Designing a minibinder against exosome complex component Rrp4

The target is Rrp4 from Methanosphaera stadtmanae: MIFVENKEIVLPGSLLTDNNYKLGRGTYKENGKIYSSITGLVYFESEQIKVIPLKDTYSPNYGDLVIGRVTGSSYSSWSIDINSTYHGFLPTTELYDKNEPNINNIINIKDMLLLRVANVDEINRVKLTLRSRGLGKFNQGTIIKVKQPTIHFLSEENAFLTTMIQEYTYTDVIIGKNGLIWINGLKENIERIIEIIELIEKEEPLKHNLIKHIQSMILNPK

The starting binder is: SPVAEVIRQVERSFRRLKRRFGNSAEFLRALVEEIERLLAREESSDARQNLAAMRAVVRAILKIVQ

A model of the two together, with the target as the first chain:
């Protein structure tokens, strides 16, 4: 019996089939039943069953523009979640010598920041920086999480479409290499942009609710 | 690659049509028609997928301005 449809999203431990297939990527057999070992899309090919993982792991590189959330604070640095298995940090010295008013504010836990990757060391610690024009704390807007192919589409392959979206919706859009997009404008126009992004992602096998990833980062607009 | 080529073609059409029609609904309709023309001729699965995504974005923008 087959318990899932072809290209259905499955989780670790999902029962796939009790039929006799060759085990492919992301599958294991237990007591005559085949299960998924990973989160991904199941594929039934003529003799083989496999699970293809979702491609959403961000790997930090020097110079990347990223959107991060402050998760911790110490004497010497802030811990920053950059939507990666690698942990980011922002040295407290990044606030020295910066003469912009927003940067002189105290950075707090849960703040959302626009940052660049300054270094990735041999033990996968990611040093972040605020020392470029336009980097800093977001005070308003909405942040959504999207898949890496969508980032590539909007920022690299078809940048002119992103410019069109901004022009016709009167919004500001910042695309982080780490899979986060900041959108600022009227609420209805933000919702329209989210719908456009859903159309782009509809070509991907993953169907997921983008609204679940919207941060309630409505900073007090004044 | 076929994807890179169709992106270049759409971008050239974008610039040409924007000069002719400005930021008008006519520009957006003409751009959709150009993308559909390219779709009708394109055989590469990846290029067709990219063209379809482009068409969807431009159509969504057109609904905003109408």
């Amino acid at each position: 019996m087959i318990f899932v449809e072809n290209k259905e999203i499955v989780l670790p431990g999902s029962l796939l089939t009790d039929n006799n297939y060759k085990l492919g990527r992301g599958t294991y057999k237990e007591n005559g039943k085949i299960y998924s070992s990973i989160t991904g899309l199941v594929y039934f090919e003529s003799e083989q069953i496999k699970v293809i993982p979702l491609k959403d792991t961000y790997s930090p590189n020097y110079g990347d523009l990223v959107i991060g959330r402050v998760t911790g604070s110490s004497y010497s640095s802030w811990s920053i979640d950059i939507n990666s298995t690698y942990h980011g940090f922002l040295p407290t010295t990044e606030l020295y010598d910066k003469n912009e008013p927003n940067i002189n504010n105290i950075i707090n836990i849960k703040d959302m920041l626009l940052l660049r990757v300054a270094n990735v060391d041999e033990i996968n610690r990611v040093k972040l920086t605020l020392r470029s024009r336009g980097l800093g704390k977001f005070n308003q807007g909405t942040i959504i999480k999207v898949k890496q192919p969508t980032i590539h589409f909007l920022s690299e392959e078809n940048a002119f479409l992103t410019t069109m979206i901004q022009e016709y919706t009167y919004t500001d859009v910042i695309i982080g290499k780490n899979g986060l997009i900041w959108i600022n404008g009227l609420k209805e126009n933000i919702e329209r942009i989210i719908e456009i992004i859903e159309l782009i992602e509809k070509e991907e096998p993953l169907k997921h609710n983008l609204i679940k990833h919207i941060q309630s980062m409505i900073l007090n607009p004044k | 690659s076929p994807v890179a080529e169709v992106i270049r073609q759409v971008e050239r059409s974008f610039r040409r049509l924007k000069r002719r029609f400005g930021n008008s609904a006519e520009f957006l309709r003409a751009l959709v028609e150009e993308i559909e023309r390219l779709l009708a001729r394109e055989e590469s699965s990846d290029a067709r997928q990219n063209l379809a995504a482009m068409r969807a974005v431009v159509r969504a923008i057109l609904k905003i301005v109408q």

Every structure and binding change here is computed by a predictive model, and none is measured.

1. How would you rate mutating the binder's phenylalanine 27 to tryptophan, glutamine 49 to tyrosine and asparagine 50 to phenylalanine? Very harmful, the model predicts. In the starting binder, Phe27 grazes target Met164 and Tyr168, Asn50 grazes target Phe153, and Gln49 has no steady partner. The enlarged side chains may not fit, but the mutant cannot be placed reliably, so contacts cannot confirm this. The start remains the parent sequence.

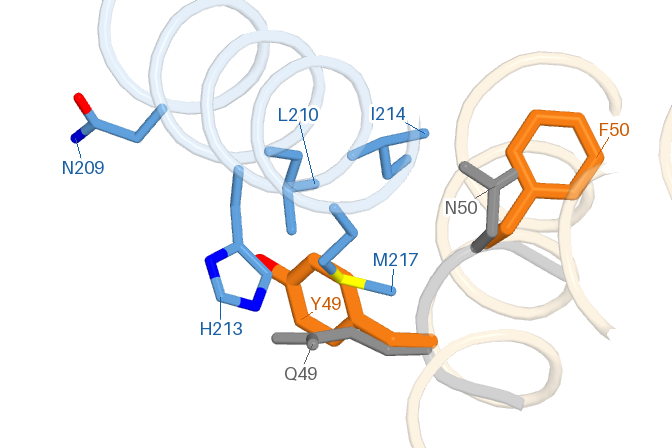
Binder glutamine 49 to tyrosine and asparagine 50 to phenylalanine, with old side chains gray, new ones orange, and target residues including Leu210, His213 and Ile214 blue. In every panel, a dashed line is a polar contact in that particular model; only those that persist from model to model count as bonds in the text.

2. Does the binder gain or lose affinity with leucine 31 to phenylalanine, asparagine 50 to tyrosine and methionine 54 to tyrosine? It loses a great deal of predicted affinity. Binder Leu31 and Met54 originally rest against target Met164 and Leu161, respectively. Rigid rings may suit these places less than aliphatic chains do, though no dependable complex emerges to show it.

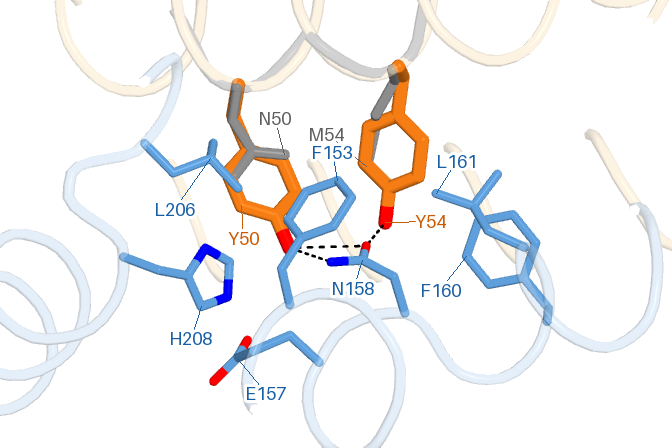
Binder asparagine 50 and methionine 54, each to tyrosine, with target Phe153, Phe160 and Leu161.

3. Is the effect of phenylalanine 14 to tyrosine and lysine 18 to arginine positive, negative or null? Strongly positive, by prediction. On the binder's first helix, Tyr14 still lies against target Phe160 and Met164, and Arg18 keeps the salt bridge to target Glu167. Binder Phe27 also settles onto Met164. Preserving the ring and the charge while adjusting their shapes may improve the fit. Both mutations enter the parent sequence.

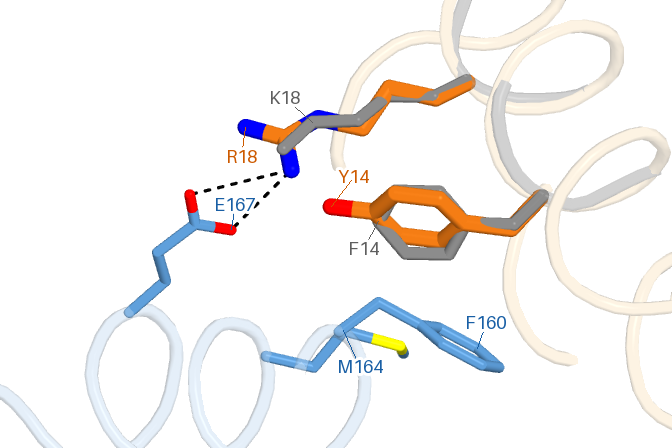
Binder phenylalanine 14 to tyrosine and lysine 18 to arginine, with target Phe160, Met164 and Glu167.

4. Which way does binding move with isoleucine 7 to valine, glutamate 11 to alanine and asparagine 23 to aspartate? Downward, in the model. The shorter Val7 only brushes target Glu157, where isoleucine packs, while Ala11 still meets target Phe160 and Asp23 hydrogen-bonds to target Tyr168. Hydrogen bonds appear elsewhere, but binder Tyr14 leaves Phe160 and binder Phe27 leaves target Met164. The lost packing may outweigh the polar gains.

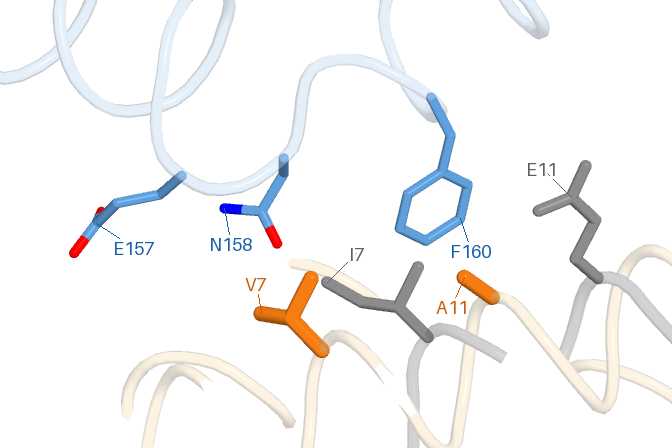
Binder isoleucine 7 to valine and glutamate 11 to alanine, with target Glu157, Asn158 and Phe160.

5. Are glutamine 49 to leucine, alanine 52 to histidine and valine 65 to arginine helpful or harmful to the complex? Very harmful, as computed. On the binder's third helix, Leu49 trades a hydrogen bond to target His208 for packing on target Lys207, Leu210 and Ile211. His52 also reaches Leu210, and Arg65 stays on target Tyr168. Binder Phe27 loses target Met164, suggesting that the new contacts come at the expense of the central patch.

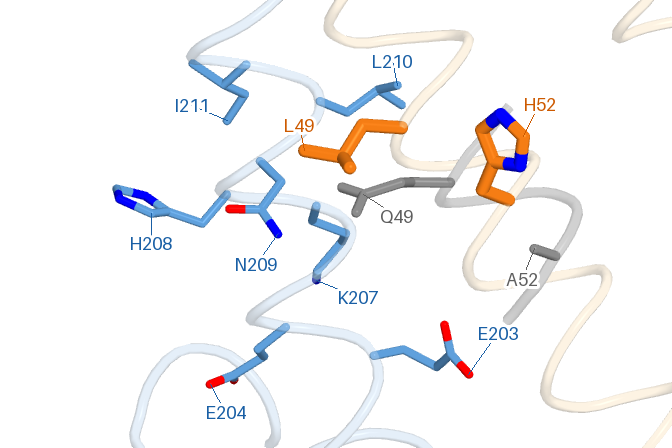
Binder glutamine 49 to leucine and alanine 52 to histidine, with target Lys207, His208, Leu210 and Ile211.

6. How do glutamate 11 to alanine and glutamine 49 to glutamate rate as changes to the binder? Most likely very damaging to predicted binding. Ala11 keeps target Phe160, but Glu49 loses the hydrogen bond to target His208, and binder Phe27, Ala53 and Met54 each lose packing. Placing a negative charge near target Glu203 may be the trouble.

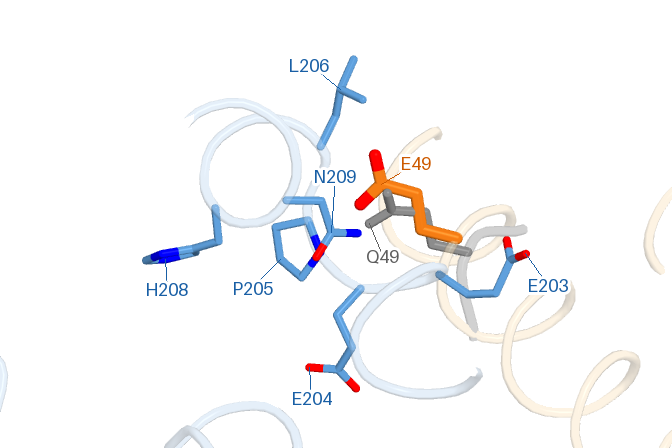
Binder glutamine 49 to glutamate, with target Glu203, Pro205 and His208.

7. Can you tell me whether phenylalanine 27 to tyrosine with asparagine 50 to tyrosine gains or loses affinity? It is predicted to lose heavily. In the parent sequence, Phe27 sits against target Met164 and Asn50 skims target Phe153, Glu157 and Asn158. The mutant has no trustworthy placement, as with both earlier designs carrying a ring at binder position 50, although none tests that ring alone.

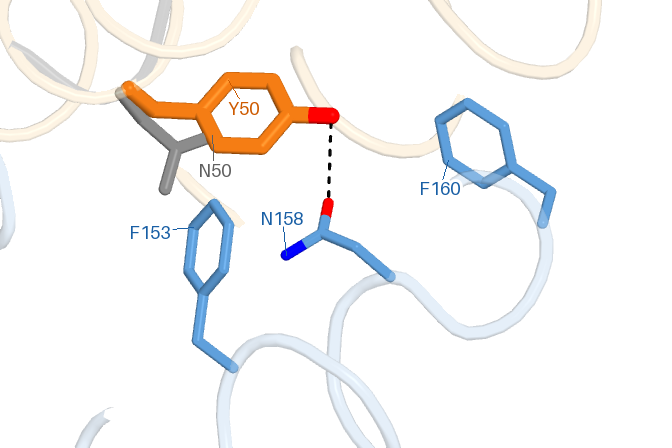
Binder asparagine 50 to tyrosine, with target Phe153, Asn158 and Phe160.

8. Do arginine 18 to lysine and alanine 52 to histidine have a positive, negative or null effect? About null in the prediction, so the parent sequence stands. Lys18 preserves the salt bridge to target Glu167, and His52, like alanine, hardly reaches target Glu203. Either positive residue seems to serve at position 18. This hints that Tyr14 matters more in design 3, unless His52 masks a loss here.

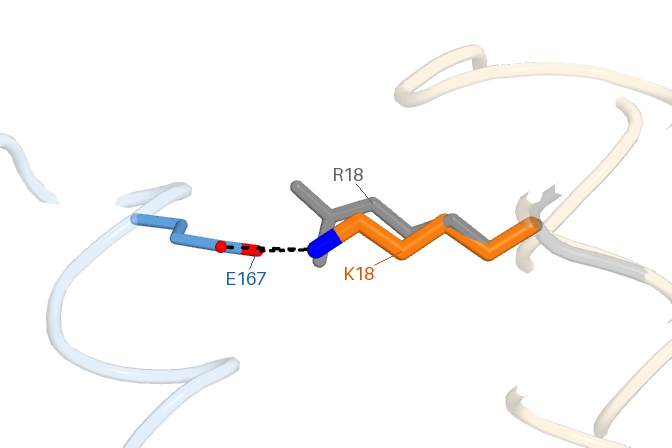
Binder arginine 18 to lysine, with target Glu167.

9. Where does binding go with glutamate 11 to alanine, leucine 38 to arginine and isoleucine 61 to leucine? Slightly upward, as modelled. Ala11 retains target Phe160, position 38 has no steady target contact before or after, and Leu61 meets the same target Met164, Ile165 and Tyr168 as isoleucine. Binder Met54 and Val57 actually lose some packing, so the contacts do not explain the small gain. All three mutations join the parent sequence.

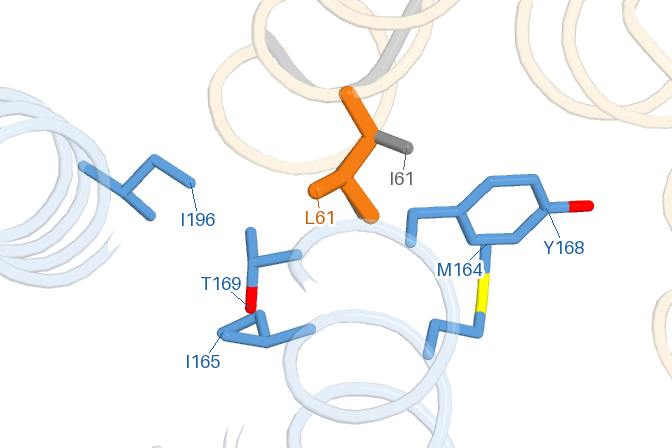
Binder isoleucine 61 to leucine, with target Met164, Ile165 and Tyr168.

10. Is the complex helped or harmed by phenylalanine 27 to glycine, alanine 53 to tyrosine and methionine 54 to leucine? Badly harmed, the model says. Tyr53 adds contact with target Pro205 and a hydrogen bond to the backbone of target Glu203, while position 54 shifts from target Phe153 to Phe160 and Leu161. Gly27, however, gives up target Met164 and Tyr168, and binder Leu31 loses Met164 too. Glycine removes hydrophobic cover and may also loosen the second helix.

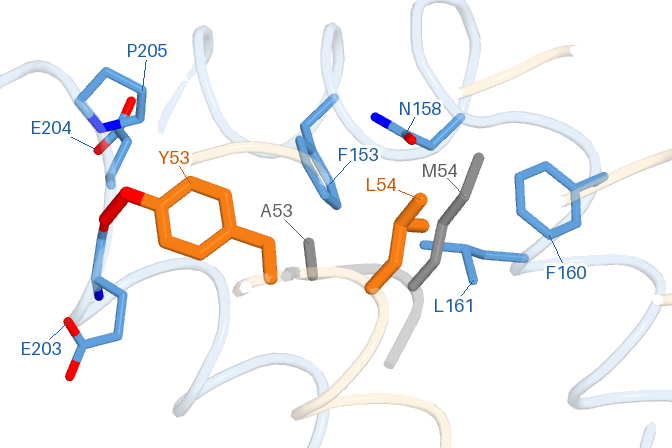
Binder alanine 53 to tyrosine and methionine 54 to leucine, with target Phe153, Phe160, Leu161 and Glu203.

11. What rating would you give tyrosine 14 to tryptophan, asparagine 50 to glycine and isoleucine 64 to leucine? Severely harmful to expected binding. Beforehand, Tyr14 covers target Phe160 and Met164, Asn50 meets target Phe153, and Ile64 leans on target Arg192. Afterward, the binder's position is uncertain. An oversized ring or a helix weakened by glycine is plausible, but the causes cannot be separated.

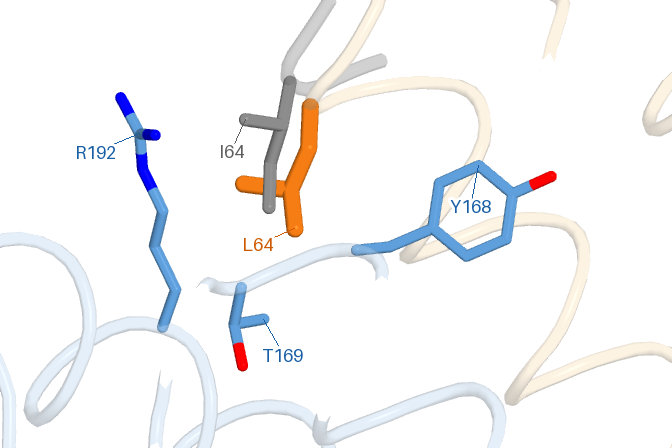
Binder isoleucine 64 to leucine, with target Tyr168, Thr169 and Arg192.

12. Is affinity lost or gained with asparagine 23 to aspartate and asparagine 50 to glutamine? Gained, according to the prediction. In the binder's loop, Asp23 largely releases target Tyr168, and neighbouring Ser24 takes over the backbone hydrogen bond. Gln50 stays on target Phe153, and binder Met54 regains target Phe160. The longer amide, the adjusted loop or both may seat the binder better. Both mutations pass into the parent sequence.

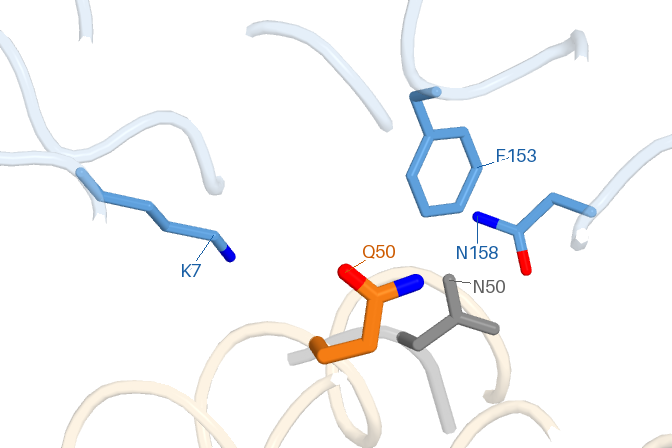
Binder asparagine 50 to glutamine, with target Lys7, Phe153 and Asn158.

13. Positive, negative or null: what is the effect of valine 58 to tyrosine and leucine 61 to methionine? Sharply negative for computed affinity. In the parent sequence, both residues press on target Met164, and Leu61 also touches target Ile165 and Tyr168. This closely packed region may lack room for tyrosine, although the model finds no convincing arrangement to inspect.

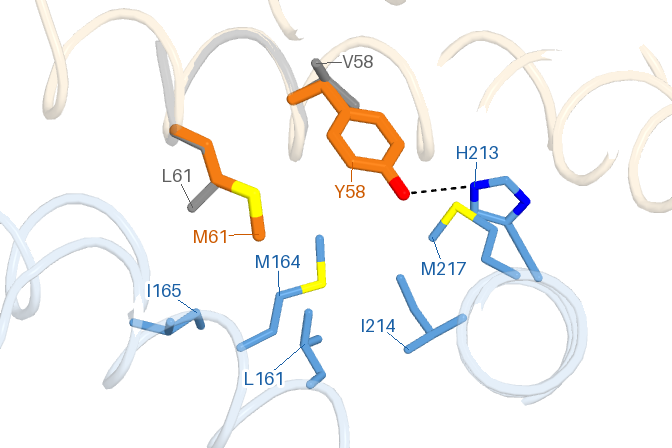
Binder valine 58 to tyrosine and leucine 61 to methionine, with target Leu161, Met164 and Ile165.

14. In which direction do glutamine 50 to leucine and alanine 56 to valine move binding? Far downward, by prediction. Leu50 keeps target Phe153, and Val56 packs against target Leu199 and Glu203, where alanine only grazes Leu199. Yet binder Ser24 and Phe27 both lose their hold on target Tyr168. Extra bulk on the third helix may tilt the binder away from these contacts.

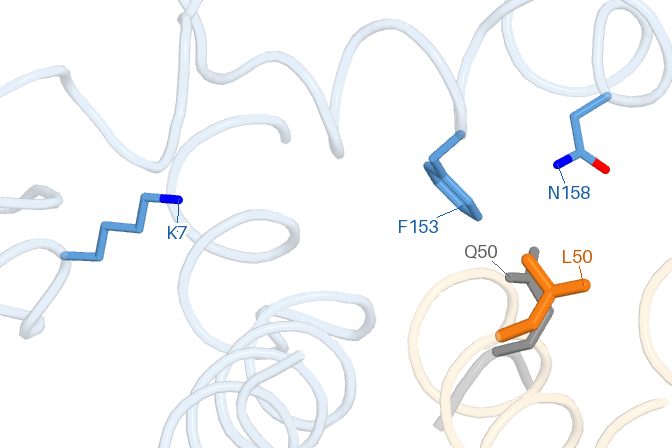
Binder glutamine 50 to leucine, with target Lys7, Phe153 and Asn158.

15. Do glycine 22 to isoleucine, methionine 54 to leucine and isoleucine 64 to glutamate help or harm the complex? They harm the modelled complex greatly, leaving no reliable binding geometry. In the parent sequence, Gly22 brushes target Tyr168, Met54 spans target Phe153 and Phe160, and Ile64 rests on target Arg192. The loop may need glycine's flexibility, and a possible charge pair with Arg192 does not rescue this combination.

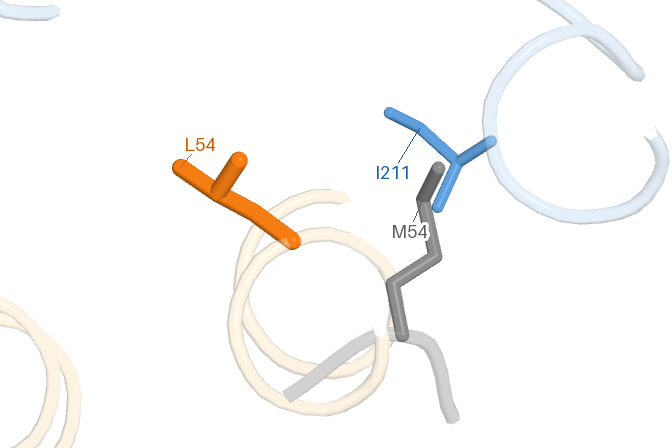
Binder methionine 54 to leucine, with target Ile211.

16. How would you judge glutamine 50 to leucine together with methionine 54 to glutamine? Harmful, most likely, going by the model. Both positions keep target Phe153, but Gln54 exchanges packing on target Phe160 for a hydrogen bond to target Asn158, and binder Phe27 loses target Tyr168. New polar contacts, including a salt bridge from binder Asp46 to target Lys7, apparently fail to repay the lost packing.

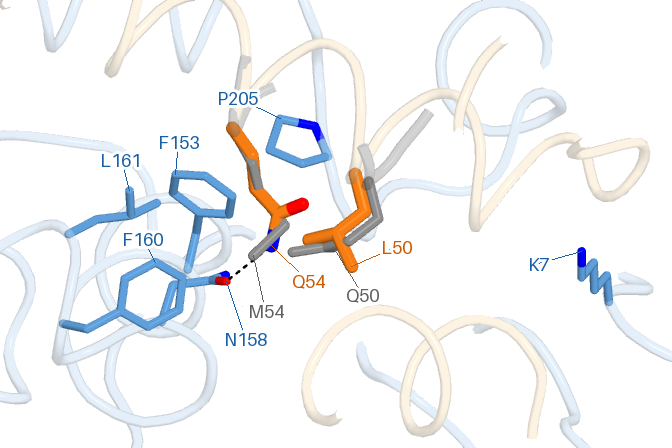
Binder glutamine 50 to leucine and methionine 54 to glutamine, with target Phe153, Asn158 and Phe160.

17. Would you expect a gain or a loss of affinity from valine 10 to tryptophan, aspartate 46 to threonine and isoleucine 64 to glutamine? A large loss is predicted. In the parent sequence, Val10 fits against target Phe160, Asp46 skims target Asn6 and Lys7, and Ile64 meets target Arg192. Tryptophan may crowd Phe160, and glutamine may pack less well than isoleucine, but the mutant complex is too uncertain to tell.

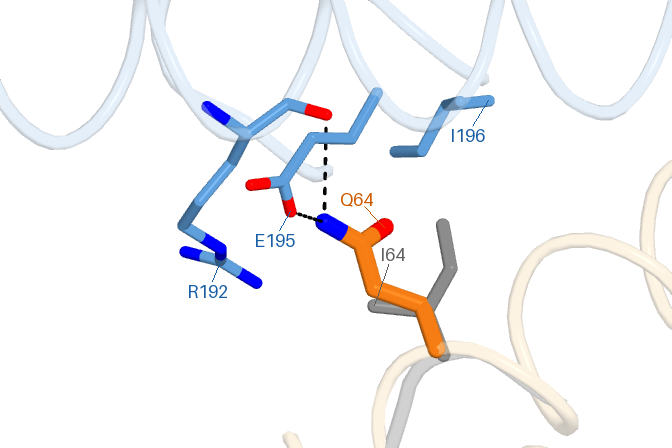
Binder isoleucine 64 to glutamine, with target Arg192, Glu195 and Ile196.

The best overall is design 12, with a confidently modelled interface and far better predicted binding than the start. It carries forward Ala11, Tyr14, Arg18, Asp23, Arg38, Gln50 and Leu61: SPVAEVIRQVARSYRRLRRRFGDSAEFLRALVEEIERRLAREESSDARQQLAAMRAVVRALLKIVQ

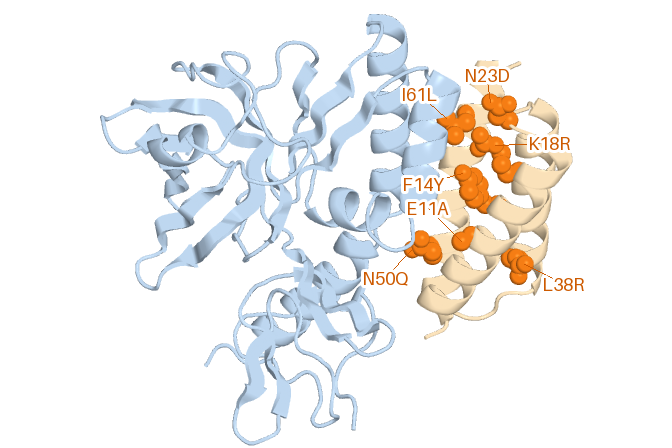
The whole final complex, with the target pale blue, the binder pale orange and side chains that differ from the start as orange spheres.

So what does this target want from a binder? The predictions favor close hydrophobic cover of target Phe160, Met164 and Tyr168, supplied by the binder's aromatic Tyr14 and Phe27 and aliphatic Val10, Leu28, Leu31, Val58, Leu61 and Val65. The binder's flexible Met54 bridges target Phe153 and Phe160, its compact Val57 and Ala60 sit against target Ile196, and its Ile64 lies on target Arg192. Around this core, the predictions favor a positive side chain at binder position 18 for target Glu167, a loop backbone that hydrogen-bonds to target Tyr168, and an amide at binder position 50 beside target Phe153.

They disfavor designs that add rings to the third helix, replace binder Phe27, Met54 or Ile64, or gain peripheral contacts while giving up central packing. Because every design changes several residues together, these preferences are firmer for the combinations than for any single mutation.